# A nanobody interface on a metal-binding protein from Endozoicomonas montiporae

The starting design was a nanobody (VHH) set against a helix and a neighbouring strand of a metal-binding protein from Endozoicomonas montiporae. All structures and binding outcomes here were computed predictions, and none was measured experimentally.

Target sequence, possibly one domain of the protein: MQDSIHGHNVLNLIREHNQPVNIDELLTAISQHFGTESRFHTCSAEGLSADQLVELFLAKGKLVLENEQIHFVGCRCKH

Starting design: DVQLQASGGGSVQAGGSLRLSCVASQNIVETYAMGWYRQVPGSQRERVALIHKDSTLYAGSVEGRFTISRDNAKNSIYLQMNNLKPEDSAVYYCRATYDGVYWGQGTQVTVSS

In silico complex, binder last:
């Protein structure tokens, strides 16, 4: 039984890629890095799949969807 | 607590159209990530379409045939499904995501050849 992975680890992974990706590529990268059976959590939610975590980040403004690509929008990622 | 009510499913012949509706119990469709998912028996639910603010995303298999839309005044999202194919047959669910994940009840879509 795997421990839950905090969502900030996924944001760090996305930040280090430093380029936009489509959602399928992003989910594949998360799966390859953390394992296909991993579950994720944030301060507000537990038991998330990678797919659900990414959508939560979109809703919270941590990620932005544009032209079917995901862009990282963190406070450290100014021009 | 967020509740979602999906409707509009039914049976149609290939090439036909259906429009699904999802009504939220709260004023959420403007701010939450909203989407349509579908599931055939024995498979995981797959994303069909996603809308957040003015941005949309579609599964490749439905792009150009399906359109997701939002009506903030009615707390609703819709999925217009055109040129339906037998492989589109599934139970369709709406989902809302913000500080958690909320699912609606499924609505069956059946497309016969």
């Amino acid at each position: 039984m795997q421990d839950s992975i905090h969502g900030h680890n996924v944001l760090n992974l996305i930040r280090e890629h430093n380029q936009p990706v489509n959602i399928d590529e992003l989910l594949t990268a998360i799966s390859q890095h953390f394992g296909t059976e991993s579950r994720f959590h944030t301060c507000s939610a537990e038991g998330l799949s990678a797919d659900q975590l990414v959508e939560l980040f979109l809703a919270k403004g941590k990620l932005v969807l544009e032209n079917e690509q995901i862009h990282f929008v963190g406070c450290r990622c100014k021009h | 607590d967020v509740q979602l009510q999906a409707s509009g499913g039914g049976s149609v012949q290939a090439g036909g159209s259906l429009r699904l509706s999802c009504v939220a119990s709260q004023n959420i469709v403007e701010t939450y990530a909203m989407g349509w998912y579908r599931q055939v028996p024995g498979s995981q639910r797959e994303r069909v379409a996603l809308i957040h603010k003015d941005s949309t995303l579609y599964a490749g298999s439905v792009e150009g045939r399906f359109t997701i839309s939002r009506d903030n005044a009615k707390n609703s999202i819709y999925l217009q499904m055109n040129n339906l194919k037998p492989e589109d047959s599934a139970v369709y669910y709406c989902r809302a995501t913000y500080d958690g994940v909320y699912w609606g009840q499924g609505t069956q879509v059946t497309v016969s050849s």

Numbering is sequential along each chain and follows no antibody scheme. Target Glu55, on the helix, accepted hydrogen bonds from binder Tyr37 and Thr97, touched binder Leu50 and, with target Asp51, formed salt bridges to binder Arg47 and Arg95. In the binder's CDR3 loop, Thr97 also met target Leu56, Tyr98 covered target Ala59 and Lys60, Val101 touched target Gln52, and the Asp99 backbone hydrogen-bonded to target Ser44.

In CDR2, His52 touched target Ala59, Ser55 hydrogen-bonded to the backbone of target Leu65 on the strand, and Leu57 rested against target Ile23 and Glu68. Each mutant was made from the running best and compared with it. All mutations were in the binder.

## The helix face and its flanking contacts

With valine in place of Ala33, the first mutant came out ahead in the prediction. This CDR1 alanine had only grazed target Glu55 and Ala59, whereas valine packed against both and reached target Leu58. Filling that space probably outweighed the loss of the Arg47 salt bridge to target Asp51 and the His52 contact with target Ala59. The mutant became the running best.

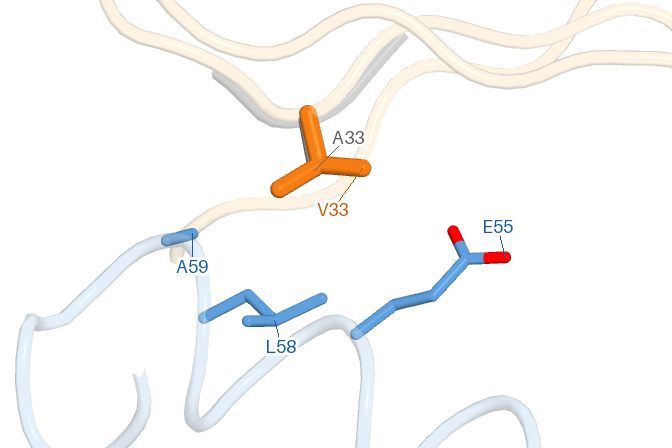
Valine in place of Ala33 beside target Glu55, Leu58 and Ala59, with the old side chain gray, the new one orange and target residues blue. Each close-up shows one of several predicted models, with close polar atoms joined by dashes; the text follows the consensus of the predictions, so the two can differ.

Asparagine in place of Ser55, arginine in place of Leu57 and glutamine in place of Asp99 together came out far behind. Asn55 kept the hydrogen bond to the strand. Arg57 gained a salt bridge to target Asp24 but gave up packing on target Ile23 and Glu68, while Gln99 lost the backbone bond to target Ser44 and Tyr98 slipped off target Lys60. New polar contacts apparently could not offset these losses.

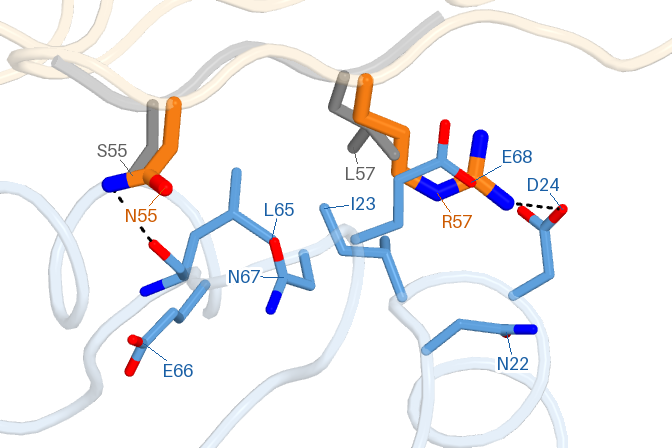
Arginine in place of Leu57 and asparagine in place of Ser55, with target Ile23, Asp24, Leu65, Glu66 and Glu68.

The prediction put methionine in place of Leu57, paired with serine in place of Thr97, far behind. Met57 no longer packed against target Glu68. Ser97 still hydrogen-bonded to target Glu55 but, lacking threonine's methyl group, lost target Leu56. Binder Asp99 also traded its bond to target Ser44 for a salt bridge to target Lys60. Poorer packing at either mutated site may have been responsible.

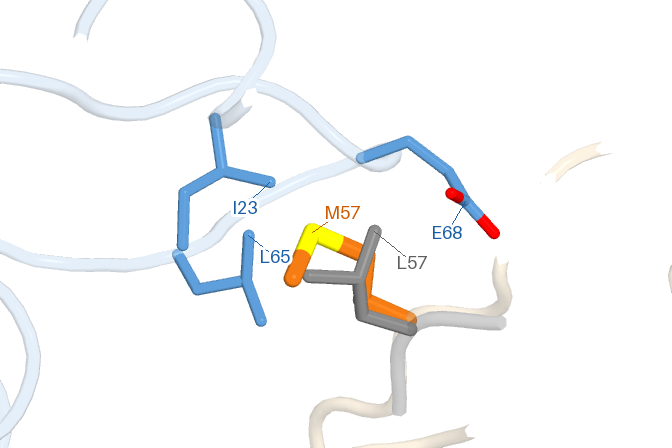
Methionine in place of Leu57 among target Ile23, Leu65 and Glu68.

A mutant with isoleucine in place of Thr56 and histidine in place of Thr97 came out far behind and could not be placed reliably on the target. Binder Thr56 had only brushed target Leu65 and Glu68, while Thr97 had sat directly against the helix. A bulky ring there was a plausible cause, although the two mutations were not separated.

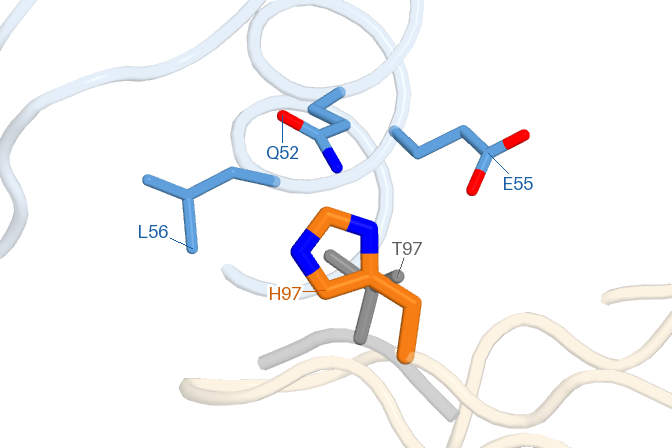
Histidine in place of Thr97, with target Gln52, Glu55 and Leu56.

Alanine in place of Val33, combined with asparagine in place of Tyr98, came out far behind in the prediction. Alanine surrendered valine's packing on the helix, and Asn98 only skimmed target Ala59 and Lys60, where the aromatic ring had rested. The setback exceeded the earlier gain from valine, suggesting that losing the ring carried its own cost.

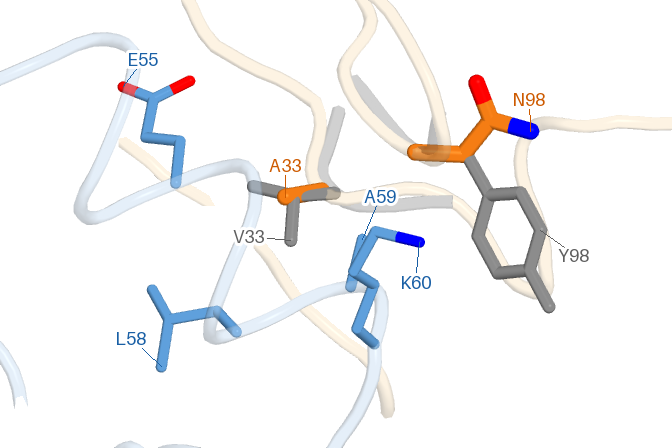
Asparagine in place of Tyr98 and alanine in place of Val33, with target Glu55, Leu58, Ala59 and Lys60.

## CDR1 and the edge of the target strand

The mutant carrying asparagine in place of Thr31, histidine in place of Ser55 and isoleucine in place of Val101 came out behind. Binder position 31 still made no steady contact, and Ile101 met target Gln52 as valine had. His55 lay against target Leu65 and Glu66 but lacked serine's hydrogen bond to the strand. That loss may have mattered, as may the loss of CDR3 contacts with target Ser44 and Lys60.

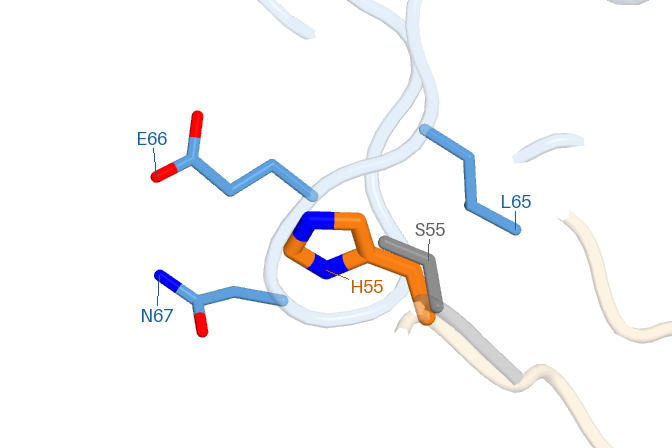
Histidine in place of Ser55 next to target Leu65, Glu66 and Asn67.

On its own, leucine in place of Val33 came out behind in the prediction. It touched the same target residues, Glu55, Leu58 and Ala59, but binder Leu50 lost its packing against target Glu55. The space seemed to suit valine's compact shape, with alanine too small and leucine large enough to disturb its neighbours.

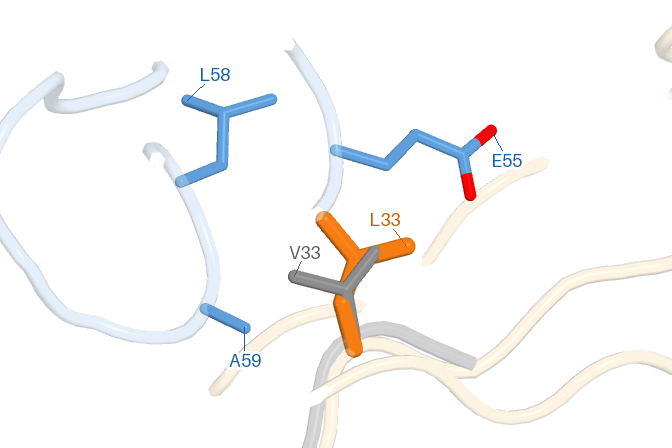
Leucine in place of Val33, with target Glu55, Leu58 and Ala59.

Asparagine in place of Thr31, alanine in place of Val33 and arginine in place of Gly100 left the next mutant behind the running best. Asn31 scarcely reached target Ala59, and Arg100, like glycine, only brushed target Ala45 and Leu56. Ala33 packed against target Glu55 alone, so removing the valine could have accounted for the result.

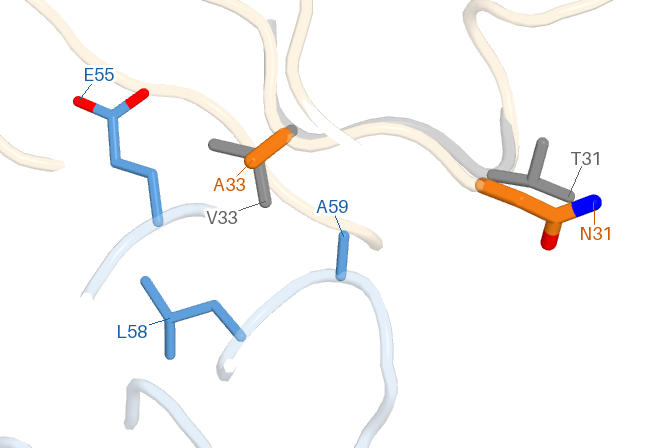
Alanine in place of Val33 and asparagine in place of Thr31, with target Glu55, Leu58 and Ala59.

Tested alone, asparagine in place of Ser55 came out about level and was not kept. Both small polar side chains touched target Leu65 and hydrogen-bonded to its backbone. The large setback of the earlier mutant containing Asn55 therefore probably arose from its changes at binder positions 57 or 99.

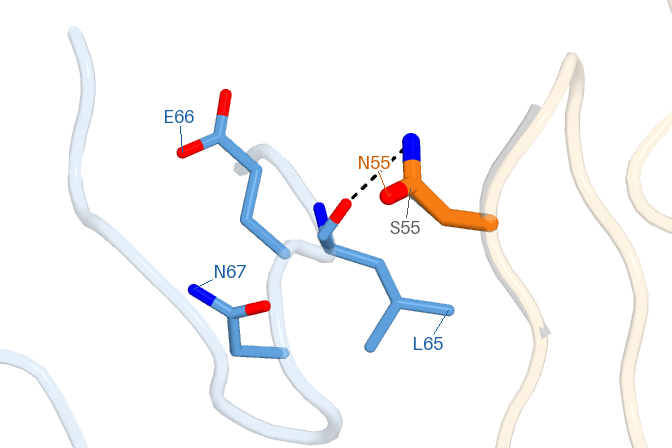
Asparagine in place of Ser55 beside target Leu65, Glu66 and Asn67.

Glutamate in place of Thr31 left the prediction essentially unchanged. Neither side chain made steady contact with the target, which probably explained why the added charge was tolerated. The running best still carried only the Val33 mutation.

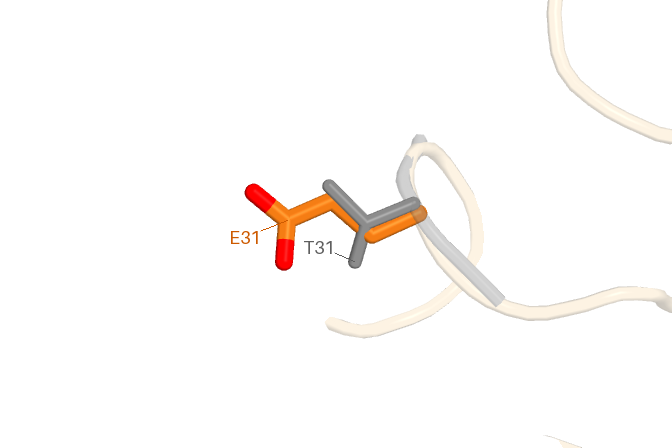
Glutamate in place of Thr31, with no target residue near enough to be drawn.

When glutamate in place of Thr31 was joined by isoleucine in place of Leu50 and arginine in place of Ser55, the mutant came out ahead. Ile50 packed against target Leu65, whereas leucine had met target Glu55. Arg55 lacked serine's hydrogen bond but stayed against target Leu65, and its long, positive side chain formed a salt bridge to target Glu66. Glu31 only grazed target Ala59 and had been neutral alone, so one or both CDR2 mutations probably supplied the gain. All three entered the running best.

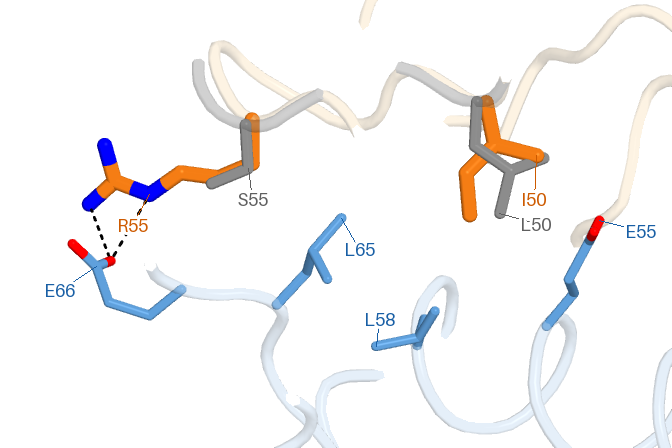
Arginine in place of Ser55 and isoleucine in place of Leu50, with target Glu55, Leu58, Leu65 and Glu66.

## The CDR2 and CDR3 sides of the interface

Arginine in place of Tyr98 with aspartate in place of Gly100 came out far behind, and the prediction yielded no dependable bound arrangement. The mutations replaced the ring beside target Lys60 with a potentially repulsive positive charge and removed a flexible glycine near target Ala45 and Leu56. Either could have unsettled CDR3.

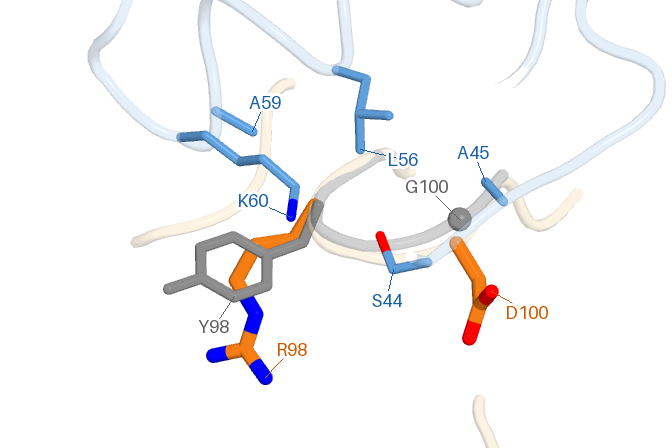
Arginine in place of Tyr98 and aspartate in place of Gly100, with target Ser44, Ala45, Leu56, Ala59 and Lys60.

A mutant combining glutamate in place of Asp54, asparagine in place of Arg55 and valine in place of Thr97 came out roughly even and was not carried forward. Binder position 54 made no lasting contact in either form. Asn55 exchanged the salt bridge to target Glu66 for a hydrogen bond to the strand backbone. Val97, similar in shape to threonine, kept the packing on target Glu55 and Leu56 without the hydrogen bond. The individual effects may have been small or may have cancelled.

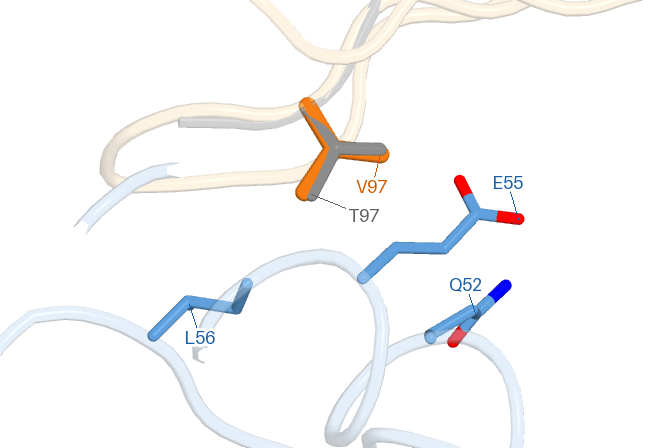
Valine in place of Thr97 beside target Gln52, Glu55 and Leu56.

With glutamine in place of Leu57 and glycine in place of Asp99, the design came out far behind in the prediction. Gln57 kept leucine's partners but brought a polar amide to the hydrophobic target residues Ile23 and Leu65. Gly99 lost the backbone bond to target Ser44 and may have loosened the loop. Additional CDR2 contacts with target Val64, Leu65 and Glu68 did not compensate.

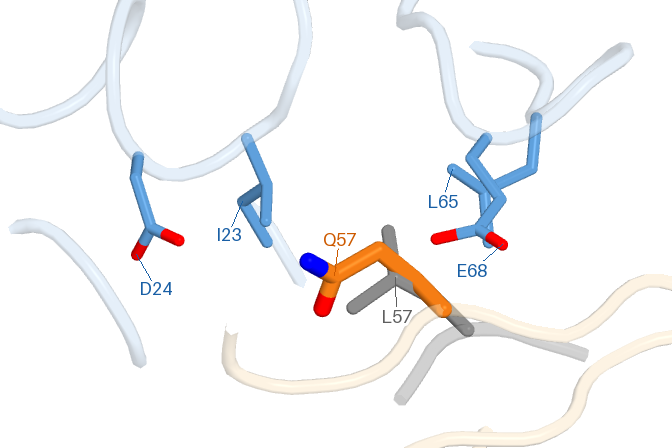
Glutamine in place of Leu57 among target Ile23, Asp24, Leu65 and Glu68.

Phenylalanine in place of Tyr58 and glutamine in place of Tyr98 came out behind as a pair. Either ring at binder position 58 made only glancing contact with target Glu68. Gln98 held on to target Ala59 but no longer packed against target Lys60, which formed a salt bridge with binder Asp99. Losing the broad ring of Tyr98 seemed the likelier cause.

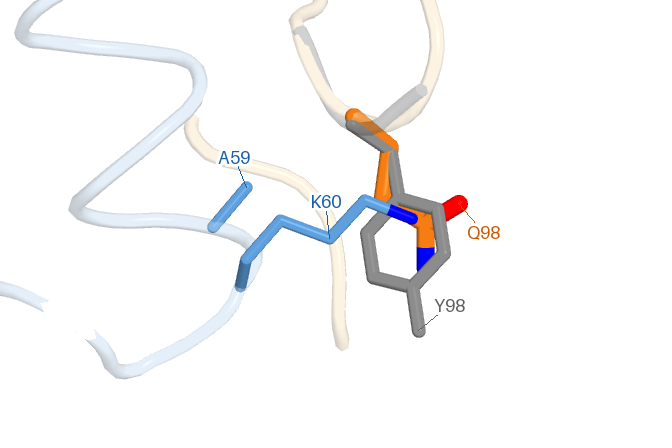
Glutamine in place of Tyr98, with target Ala59 and Lys60.

The combination of leucine in place of Ile50, arginine in place of Gly100 and isoleucine in place of Val101 came out behind in the prediction. Leu50 returned to target Glu55 at the expense of target Leu65, Arg100 found no steady partner, and Ile101 stayed on target Gln52. This was consistent with a preference for Ile50, although the other two mutations had each appeared in a mutant that fell behind.

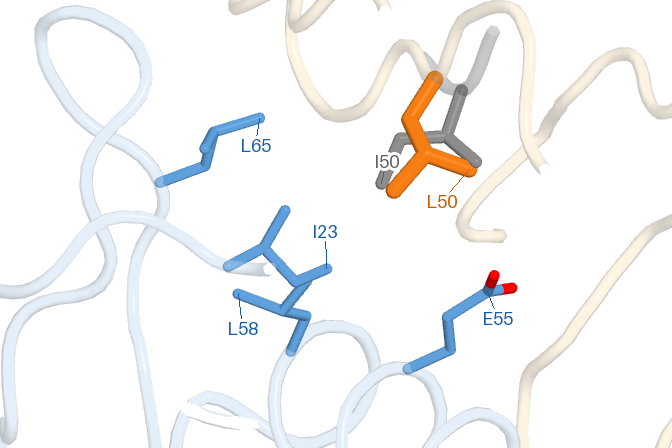
Leucine in place of Ile50, with target Ile23, Glu55, Leu58 and Leu65.

## CDR3 against the acidic helix

Tyrosine in place of Val29 together with valine in place of Thr97 came out ahead, and both were carried forward. Binder position 29 had no steady contact before or after, while Val97 again packed against target Glu55 and Leu56 without threonine's hydrogen bond. Elsewhere, binder His52 gained a hydrogen bond to the backbone of target Leu58 and packing on target Ala59, and Arg55 bonded to the backbone of target Leu65. The nanobody may have settled differently, but neither mutation could be credited alone.

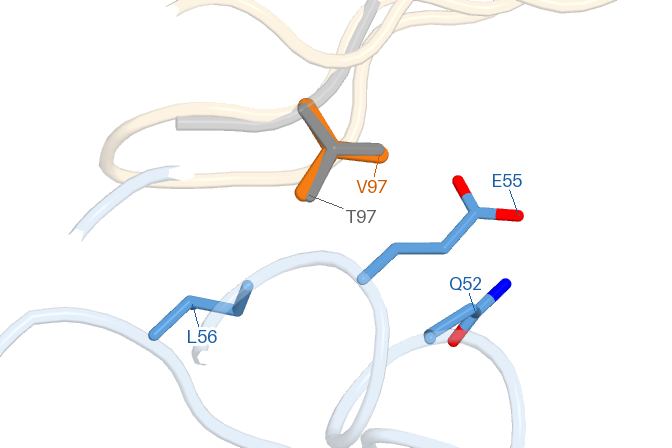
Valine in place of Thr97, with target Gln52, Glu55 and Leu56.

As a single mutation, asparagine in place of Arg95 came out behind in the prediction. Arginine had formed salt bridges to target Asp51 and Glu55, whereas the short, neutral asparagine hardly reached the latter. Binder Arg47 picked up a bridge to target Asp51, apparently an incomplete substitute.

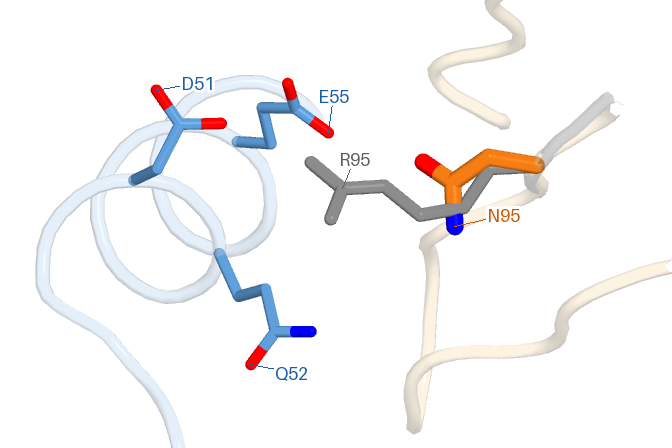
Asparagine in place of Arg95, with target Asp51, Gln52 and Glu55.

Alanine in place of Glu31 with leucine in place of Val97 came out far behind, with no trustworthy placement on the target. Glu31 had made only marginal contact with target Ala59, while Val97 had fitted against target Glu55 and Leu56. Crowding by the longer leucine was the more plausible explanation, echoing the mutant with histidine at that position.

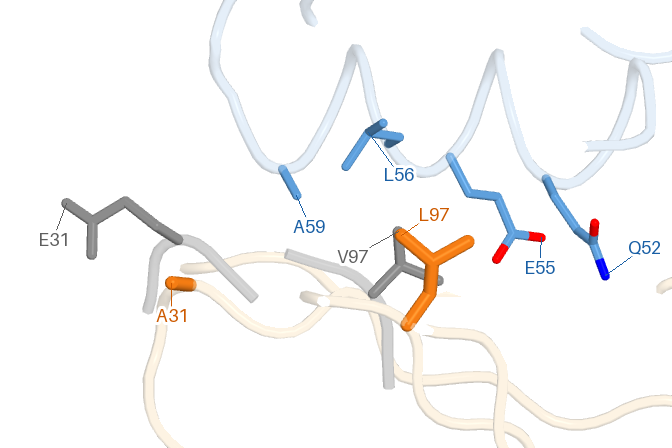
Leucine in place of Val97 and alanine in place of Glu31, with target Gln52, Glu55, Leu56 and Ala59.

## The whole interface

The best design overall carried tyrosine in place of Val29, glutamate in place of Thr31, valine in place of Ala33, isoleucine in place of Leu50, arginine in place of Ser55 and valine in place of Thr97. It came out far ahead of the starting design, with a confidently predicted interface.

Final design: DVQLQASGGGSVQAGGSLRLSCVASQNIYEEYVMGWYRQVPGSQRERVAIIHKDRTLYAGSVEGRFTISRDNAKNSIYLQMNNLKPEDSAVYYCRAVYDGVYWGQGTQVTVSS

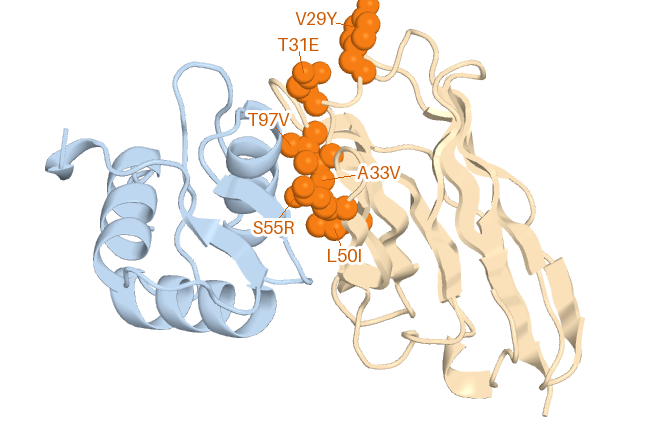
The final complex, with the target pale blue, the binder pale orange and side chains that differ from the start as orange spheres.

The predictions favored a binder that met the target helix with compact, beta-branched side chains. Valine at binder position 33 outperformed both alanine and leucine, and position 97 accommodated valine or threonine. The target's acidic residues were served by binder Arg95 reaching Asp51 and Glu55, supported by the unmutated framework residues Tyr37, bonded to target Glu55, and Arg47, finally paired with target Asp24.

Around that centre, where the evidence came mostly from combined mutations, the predictions favored leucine at binder position 57 against target Ile23 and Leu65, the Tyr98 ring against target Lys60, and Asp99 with its backbone bonded to target Ser44. Along the strand, serine and asparagine were interchangeable at binder position 55, while arginine, accompanied by Ile50, added a salt bridge to target Glu66.

The changes to avoid, by these predictions, were shrinking or enlarging the side chains at binder positions 33 and 97, removing the charge of Arg95, and replacing Leu57, Tyr98, Asp99 or Gly100, although several of these were never tested alone.